# Mutating a nanobody against a putative pterin-4-alpha-carbinolamine dehydratase

The nanobody covers a largely helical surface of this bacterial protein, where alanines and leucines lie among charged side chains. Structures and outcomes alike come from a predictive model, so real binding may differ.

Target: MTDLARQHCTSLPAGTPPLAIAQWQALQAQLDAAWQVVDGHHLRRAYRLPDFASGLALVNRIGALAEAEDHHPDLLLAWGRVEVTLWTHSVGGLSMNDFILAAHIDRLAP

Starting nanobody: QVQLVESGGGLVQVGGSLRLSCVVSGSFSKFSIMGWYRQAPGKRREMVADIVLEIFPNYAGSVKGRFTISRDNAKKTSYLQMNNVKPEDTGVYYCRLLGRDDYWGQGTQVTVSS

Predicted complex (target, then binder):
Amino acid sequence: MTDLARQHCTSLPAGTPPLAIAQWQALQAQLDAAWQVVDGHHLRRAYRLPDFASGLALVNRIGALAEAEDHHPDLLLAWGRVEVTLWTHSVGGLSMNDFILAAHIDRLAP
Amino acid sequence: QVQLVESGGGLVQVGGSLRLSCVVSGSFSKFSIMGWYRQAPGKRREMVADIVLEIFPNYAGSVKGRFTISRDNAKKTSYLQMNNVKPEDTGVYYCRLLGRDDYWGQGTQVTVSS
Repeated sequence: MTDLARQHCTSLPAGTPPLAIAQWQALQAQLDAAWQVVDGHHLRRAYRLPDFASGLALVNRIGALAEAEDHHPDLLLAWGRVEVTLWTHSVGGLSMNDFILAAHIDRLAP
Repeated sequence: QVQLVESGGGLVQVGGSLRLSCVVSGSFSKFSIMGWYRQAPGKRREMVADIVLEIFPNYAGSVKGRFTISRDNAKKTSYLQMNNVKPEDTGVYYCRLLGRDDYWGQGTQVTVSS
């Protein structure tokens, strides 16, 4: 598998199944260690930040990458915390697009 | 093919000002993050500032209040206005365009002298 951050999100064929456990385990190994797979269903990463403004800045930077790839996370912004959740509704779980966008997000400066 | 060309580096006295520019040639999206990074000898490259769209800047704590990032999407250009420079601002400054792909400039040297 090539570098995820060099790949791009694409439209998925109708009926595309969620990634199997062996598939997403291999992909997760390419991401920052802070990413977790929850219930075999979604990726999640939490960020701790010193204030609300820092979190808002991070959300805007993640939003820009999501718009560039036309694949969008759920974003939770709270004082001192941002949580990013990625899954693919049309698939009902994890797809390649979730891991590709997570890899793009990993390119953001800490 | 995308290229980033930095300009405006050079020698500046402590407390002085310098303005860096980065022009993008080739493919450009307003959703790309434009940024400035720097690397001092023996240190890791660190983020100085970046900006989303023309209105959402973000700064490293060490430069906040002294440096201003801006961008002009029509000219595919980002600017770093460096004011009240300090010796620790010395380093090679790199322009970055981060969007669908991740592009870096060749770097421009900034040297702060007393």

Residues are numbered sequentially along each chain, not by an antibody scheme. Initially, the binder's CDR1 and CDR2 loops cover target Asn60, Arg61, Ala64, Leu65 and Glu67, while CDR3 meets target His8, Ala68 and Arg107. Each candidate mutates the incumbent, the best binder so far, and is compared with it.

## Asn58→Asp

Asn58→Asp in CDR2 is predicted to boost binding. The asparagine only grazes target Ala57 and Arg61, whereas aspartate packs against both and forms a salt bridge with Arg61. Adding negative charge beside this arginine probably explains the gain, and the candidate becomes the incumbent.

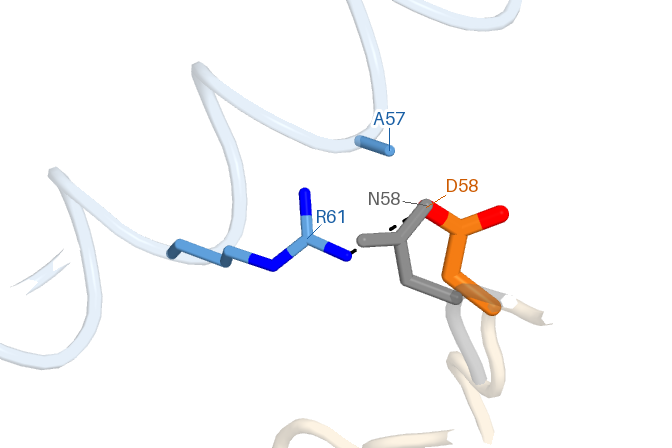
Asn58→Asp beside target Ala57 and Arg61, with the old side chain gray, the new orange and the target blue. Throughout, dashed lines are the polar contacts of just the one model drawn; only those that persist from model to model count as bonds in the text.

## Ser32→Ala

With Ser32→Ala in CDR1, predicted affinity is essentially unchanged. Neither side chain touches the target steadily, and although binder Phe31 and Val52 pick up contact with target Ala64, the incumbent stays.

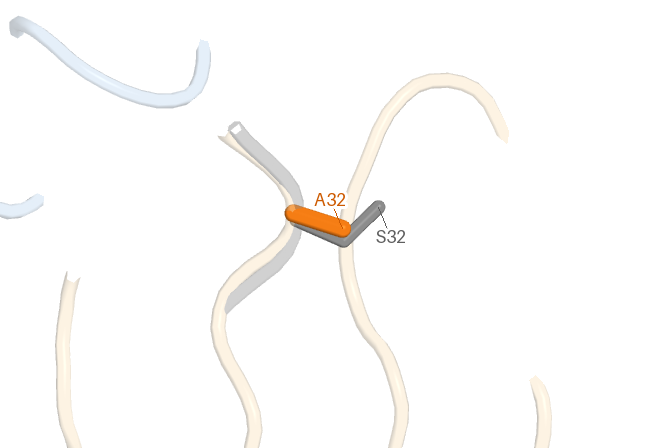
Ser32→Ala, with no target residue near enough to draw.

## Gly99→Asn and Asp102→Glu

Gly99→Asn with Asp102→Glu, both in CDR3, scores far below the incumbent. Glutamate adds a salt bridge to target Arg107, but binder Leu98 loses its packing there. Asn99 brushes target Leu65 and Ala68, as glycine does, but no longer His104. A new salt bridge thus need not improve a design.

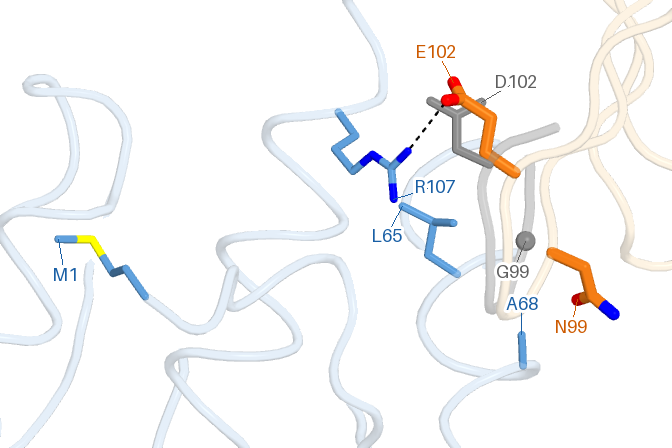
Gly99→Asn and Asp102→Glu near target Leu65, Ala68 and Arg107.

## Asp50→Glu and Gly99→Asp

Together, Asp50→Glu in CDR2 and Gly99→Asp are expected to hurt badly. The model cannot place this binder with confidence, so its contacts are unknown. The pair lengthens a salt-bridge partner of target Arg61 and adds charge where glycine sits beside nonpolar Leu65 and Ala68; either could be responsible.

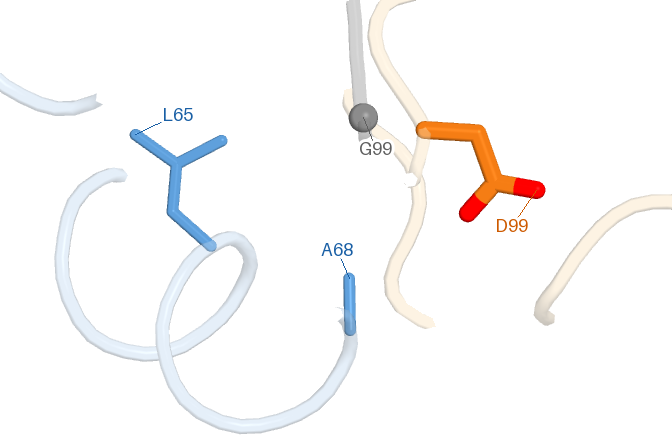
Gly99→Asp near target Leu65 and Ala68.

## Leu98→Glu and Gly99→Arg

Predicted affinity decreases sharply when Leu98→Glu accompanies Gly99→Arg in CDR3, and no reliable binding position emerges. In the incumbent, Leu98 packs against target Arg107. Two adjacent charges may be poorly accommodated in this partly nonpolar region.

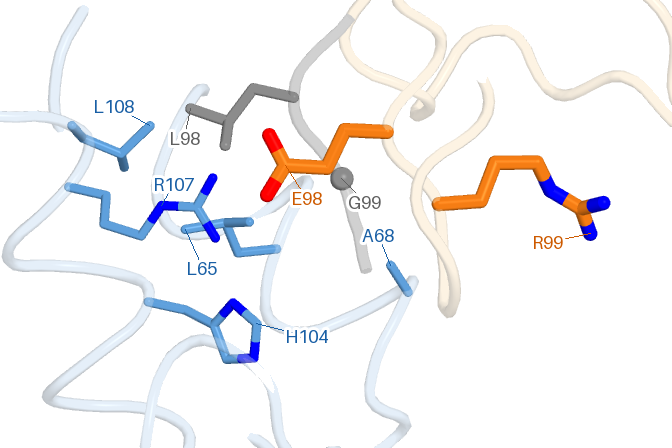
Leu98→Glu and Gly99→Arg near target Leu65, Ala68, His104, Arg107 and Leu108.

## Leu98→Tyr

Leu98→Tyr alone underperforms in silico. The side chain trades target Arg107 for Leu108. Binder Arg100 gains a hydrogen bond to target His8 but loses one to the Ala68 backbone, while binder Asp101 releases His8 and binder Ile33 leaves Leu65. Accommodating tyrosine's polar hydroxyl may unsettle these neighbors.

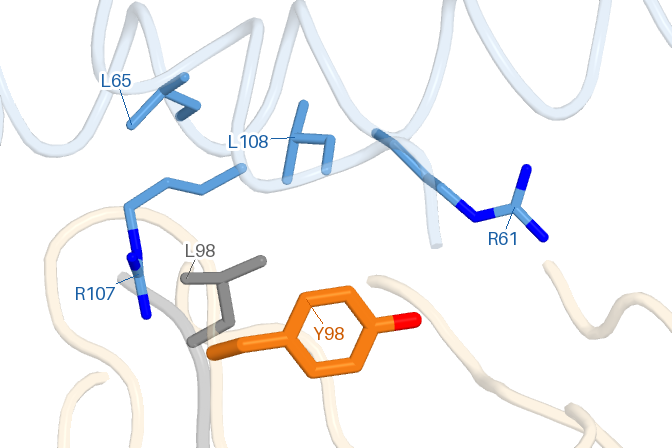
Leu98→Tyr among target Arg61, Leu65, Arg107 and Leu108.

## Arg100→Leu and Asp102→Met

Combining Arg100→Leu and Asp102→Met in CDR3 is predicted to diminish binding greatly. Leucine still packs against target His8, Ala68 and Glu69, but exchanges arginine's Glu69 salt bridge and Ala68 hydrogen bond for a backbone hydrogen bond to His8. Methionine stays against target Arg107, which loses binder Arg96 and Leu98 as partners. Nonpolar replacements seem ill suited to this polar edge.

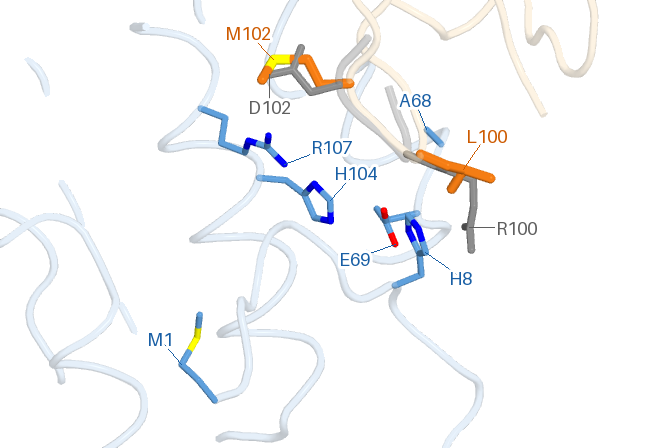
Arg100→Leu and Asp102→Met near target His8, Ala68, Glu69 and Arg107.

## Arg100→Asn

Arg100→Asn scores far below the incumbent. Asparagine keeps the contacts with target His8 and Ala68, but the Glu69 salt bridge becomes a hydrogen bond, and binder Asp101 loses its bond to His8. Arginine's length or charge may help organize the loop, though these modest changes do not fully explain the drop.

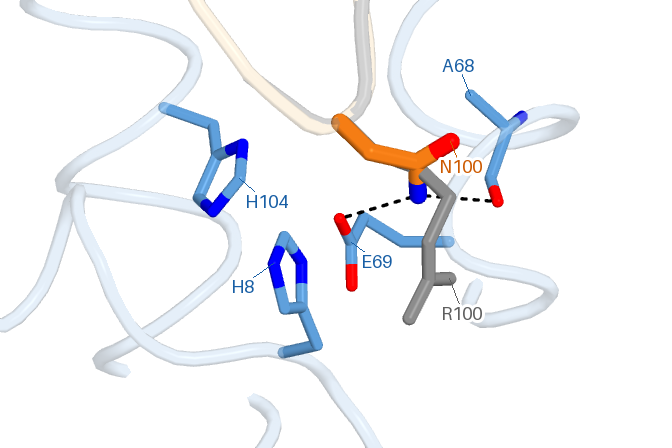
Arg100→Asn beside target His8, Ala68, Glu69 and His104.

## Phe56→Leu and Gly99→Tyr

Phe56→Leu in CDR2, paired with Gly99→Tyr, is expected to hurt substantially. Leucine preserves packing on target Asn60 and adds a backbone hydrogen bond to Arg61, while tyrosine presses on Ala68. Binder Asp58 loses its Arg61 salt bridge and binder Phe31 leaves Glu67, suggesting that the binder shifts, perhaps to make room for the ring.

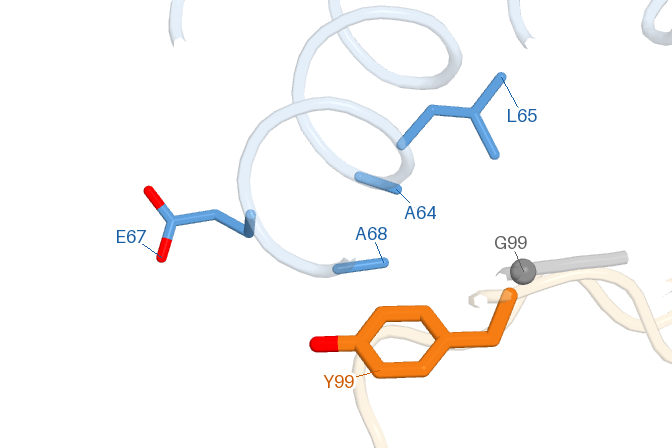
Gly99→Tyr near target Ala64, Leu65, Glu67 and Ala68.

## Asp50→Leu and Phe56→Tyr

The CDR2 pair Asp50→Leu and Phe56→Tyr underperforms severely in silico, with no dependable docking arrangement. Leucine cannot reproduce aspartate's salt bridge to target Arg61, a plausible cause, but the hydroxyl added to the ring that packed on target Asn60 may also contribute.

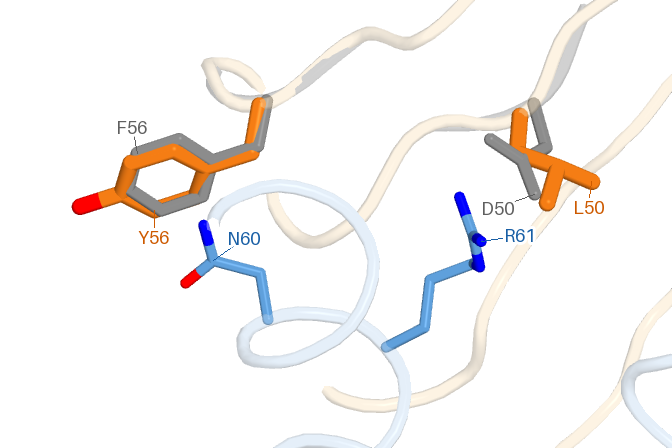
Asp50→Leu and Phe56→Tyr near target Asn60 and Arg61.

## Phe31→Gly

Phe31→Gly in CDR1 scores about level with the incumbent, which is retained. Packing on target Glu67 and Ala68 gives way to a faint touch on Ala64, and binder Arg100 loses its salt bridge to target Glu69. Apparently neither the ring nor that bridge is essential.

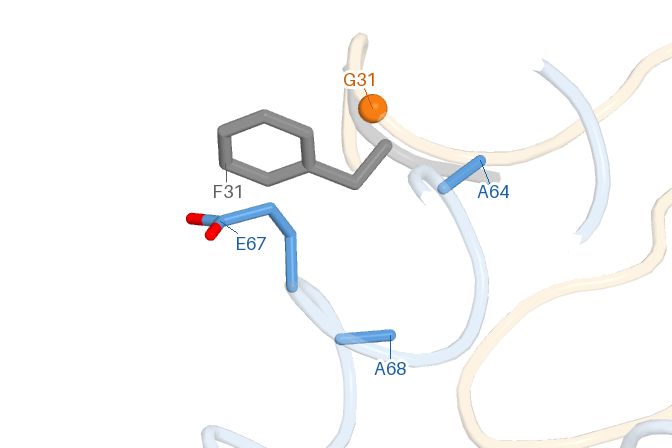
Phe31→Gly beside target Ala64, Glu67 and Ala68.

## Gly99→Asp

On its own, Gly99→Asp causes a large decrease in predicted affinity. Aspartate only skims target Leu65, Ala68 and Arg107, while binder Leu98 loses Arg107 and binder Arg100 loses its bond to the Ala68 backbone. The loop probably needs glycine's small size or backbone freedom, which would also fit the earlier candidates mutated here.

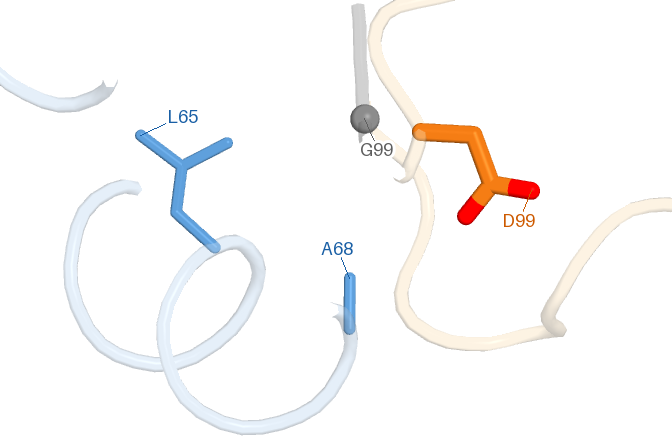
Gly99→Asp next to target Leu65 and Ala68.

## Phe31→Ile and Leu53→Met

Phe31→Ile with Leu53→Met in CDR2 outperforms the incumbent in silico, and both are carried forward. Isoleucine maintains packing on target Glu67 and Ala68, while methionine reaches Ala64 from a position that had no steady contact. Better nonpolar coverage of the helix is a likely reason, although the two effects cannot be separated.

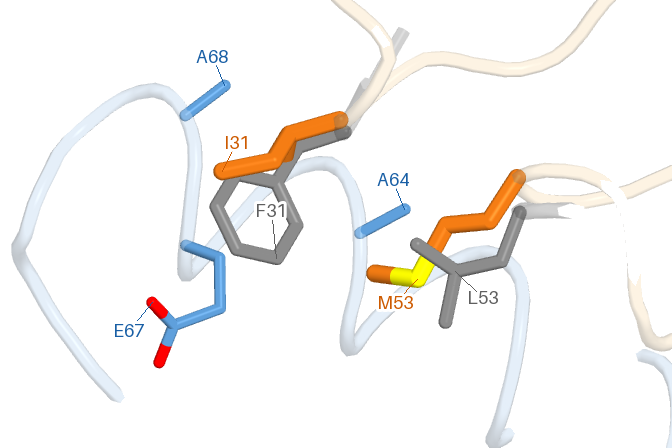
Phe31→Ile and Leu53→Met against target Ala64, Glu67 and Ala68.

## Met34→Glu and Leu98→Phe

Predicted affinity increases with Met34→Glu in CDR1 and Leu98→Phe, giving a new incumbent. Position 34 has no steady target contact before or after. Phenylalanine extends leucine's packing on target Leu65 and Arg107 to His104 and Leu108, and binder Trp104 meets target Pro110. The gain comes despite binder Arg100 leaving Ala68 and binder Arg96 approaching the like-charged Arg107. A ring without tyrosine's hydroxyl plausibly fills this patch well, but Glu34 may share the credit.

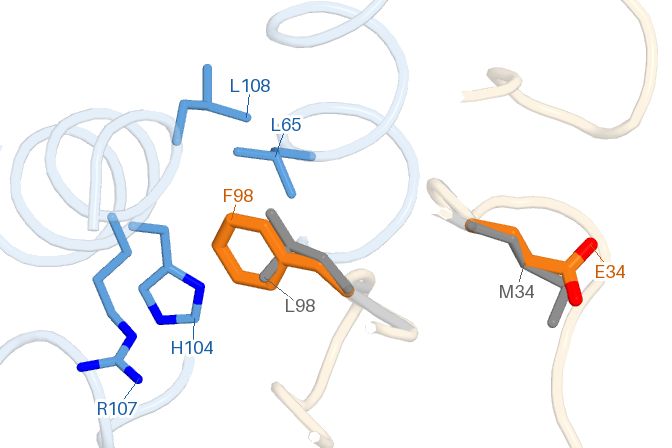
Met34→Glu and Leu98→Phe, with target Leu65, His104, Arg107 and Leu108.

## Ile33→Pro and Phe98→Tyr

Ile33→Pro in CDR1 plus Phe98→Tyr scores far below the incumbent, and the model finds no convincing placement. Both original residues pack on target Leu65, and Ile33 also on Arg61. Proline may distort its loop, while tyrosine again brings a hydroxyl to the nonpolar patch.

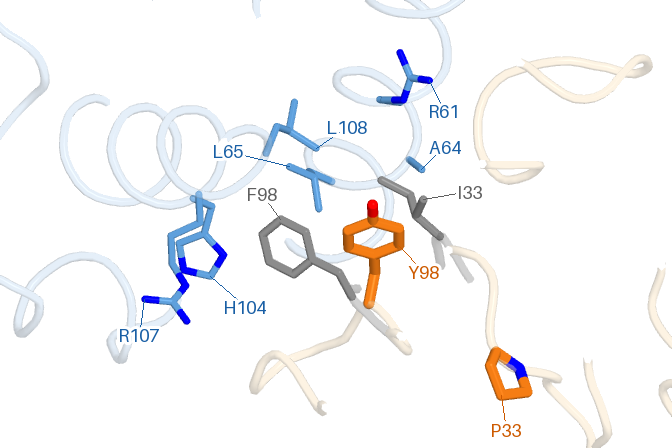
Ile33→Pro and Phe98→Tyr overlaid on the earlier design's pose, near target Arg61, Leu65, His104 and Leu108.

## Gly99→Ser and Arg100→Leu

Gly99→Ser with Arg100→Leu is predicted to diminish binding sharply. Serine brushes target Leu65 and Ala68 but loses glycine's light touch on His104. Leucine contacts target His8, Ala68 and Glu69, where arginine now meets only His8. These contacts do not explain the loss, but both positions have already proved sensitive.

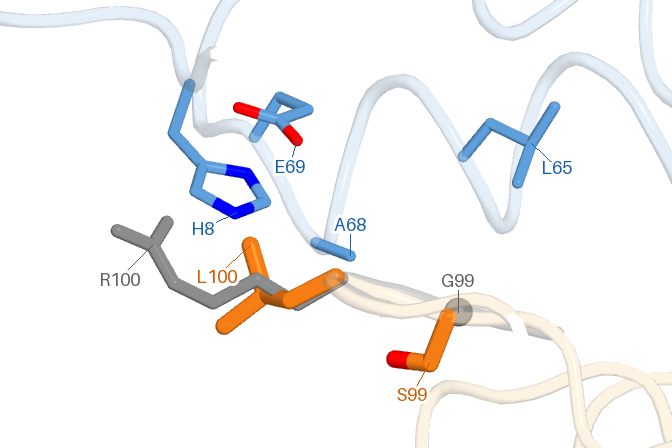
Gly99→Ser and Arg100→Leu near target His8, Leu65, Ala68 and Glu69.

## Asp58→Asn and Phe98→Leu

The double reversion Asp58→Asn and Phe98→Leu is expected to hurt. Asparagine gives up the salt bridge to target Arg61 and the packing on Ala57, and leucine no longer reaches target His104 or Leu108. Binder Arg100 regains Ala68, apparently without compensating. The result supports the two residues jointly.

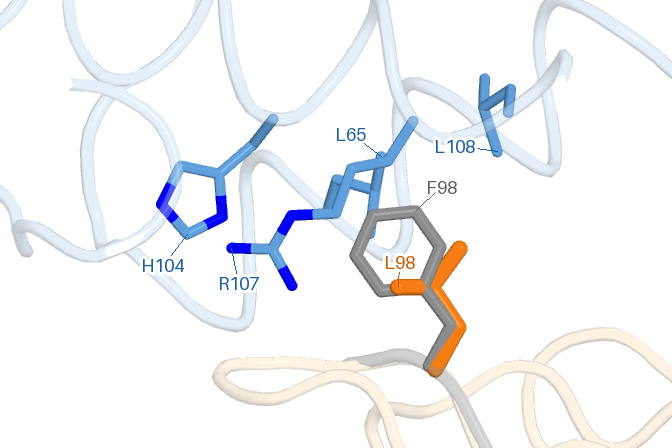
Phe98→Leu among target Leu65, His104, Arg107 and Leu108.

## Asp102→Tyr

Asp102→Tyr underperforms by a wide margin in silico. Tyrosine packs on target His104 and Arg107 and hydrogen-bonds to His104, but forfeits the Arg107 salt bridge. Binder Phe98 loses target Leu65 and His104, and binder Ile33 also leaves Leu65. Lost charge and added bulk probably outweigh the new contacts.

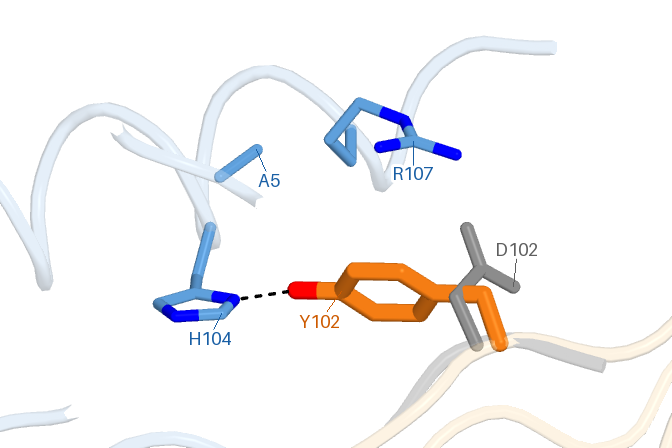
Asp102→Tyr near target Ala5, His104 and Arg107.

## What this target wants from a binder

The best design carries Phe31→Ile, Met34→Glu, Leu53→Met, Asn58→Asp and Leu98→Phe. It scores far above the starting nanobody, and its interface is predicted with confidence.

Final nanobody: QVQLVESGGGLVQVGGSLRLSCVVSGSFSKISIEGWYRQAPGKRREMVADIVMEIFPDYAGSVKGRFTISRDNAKKTSYLQMNNVKPEDTGVYYCRLFGRDDYWGQGTQVTVSS

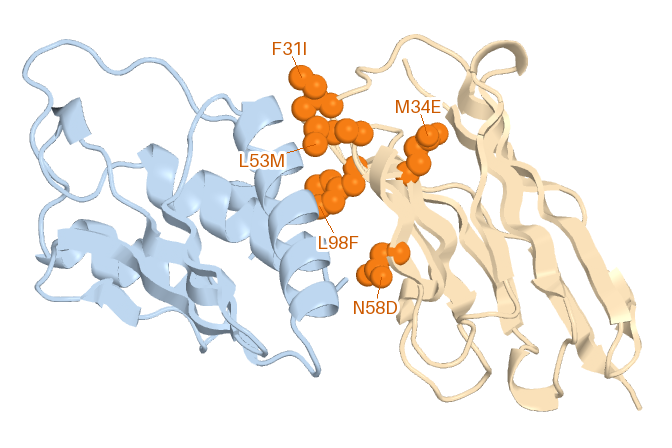
The final complex, with the target pale blue, the binder pale orange and the mutated side chains as orange spheres.

The predictions favor acidic partners for two target arginines: binder Asp50 and Asp58 for Arg61, and binder Asp102 for Arg107. Between them, they favor nonpolar packing, with binder Ile33 and Phe98 on target Leu65, Phe98 also reaching His104 and Leu108, and binder Ile31 and Met53 on Ala64. At the edges, binder Phe56 covers target Asn60, while binder Arg100 and Asp101 meet His8.

The model tolerates change at binder positions 31 and 32. It disfavors tyrosine at 98 or 102, and every candidate replacing Asp50, Gly99 or Arg100 fares much worse, although only Gly99→Asp and Arg100→Asn test those positions singly. Above all, the predictions favor keeping glycine at 99 and avoiding new contacts that displace established ones.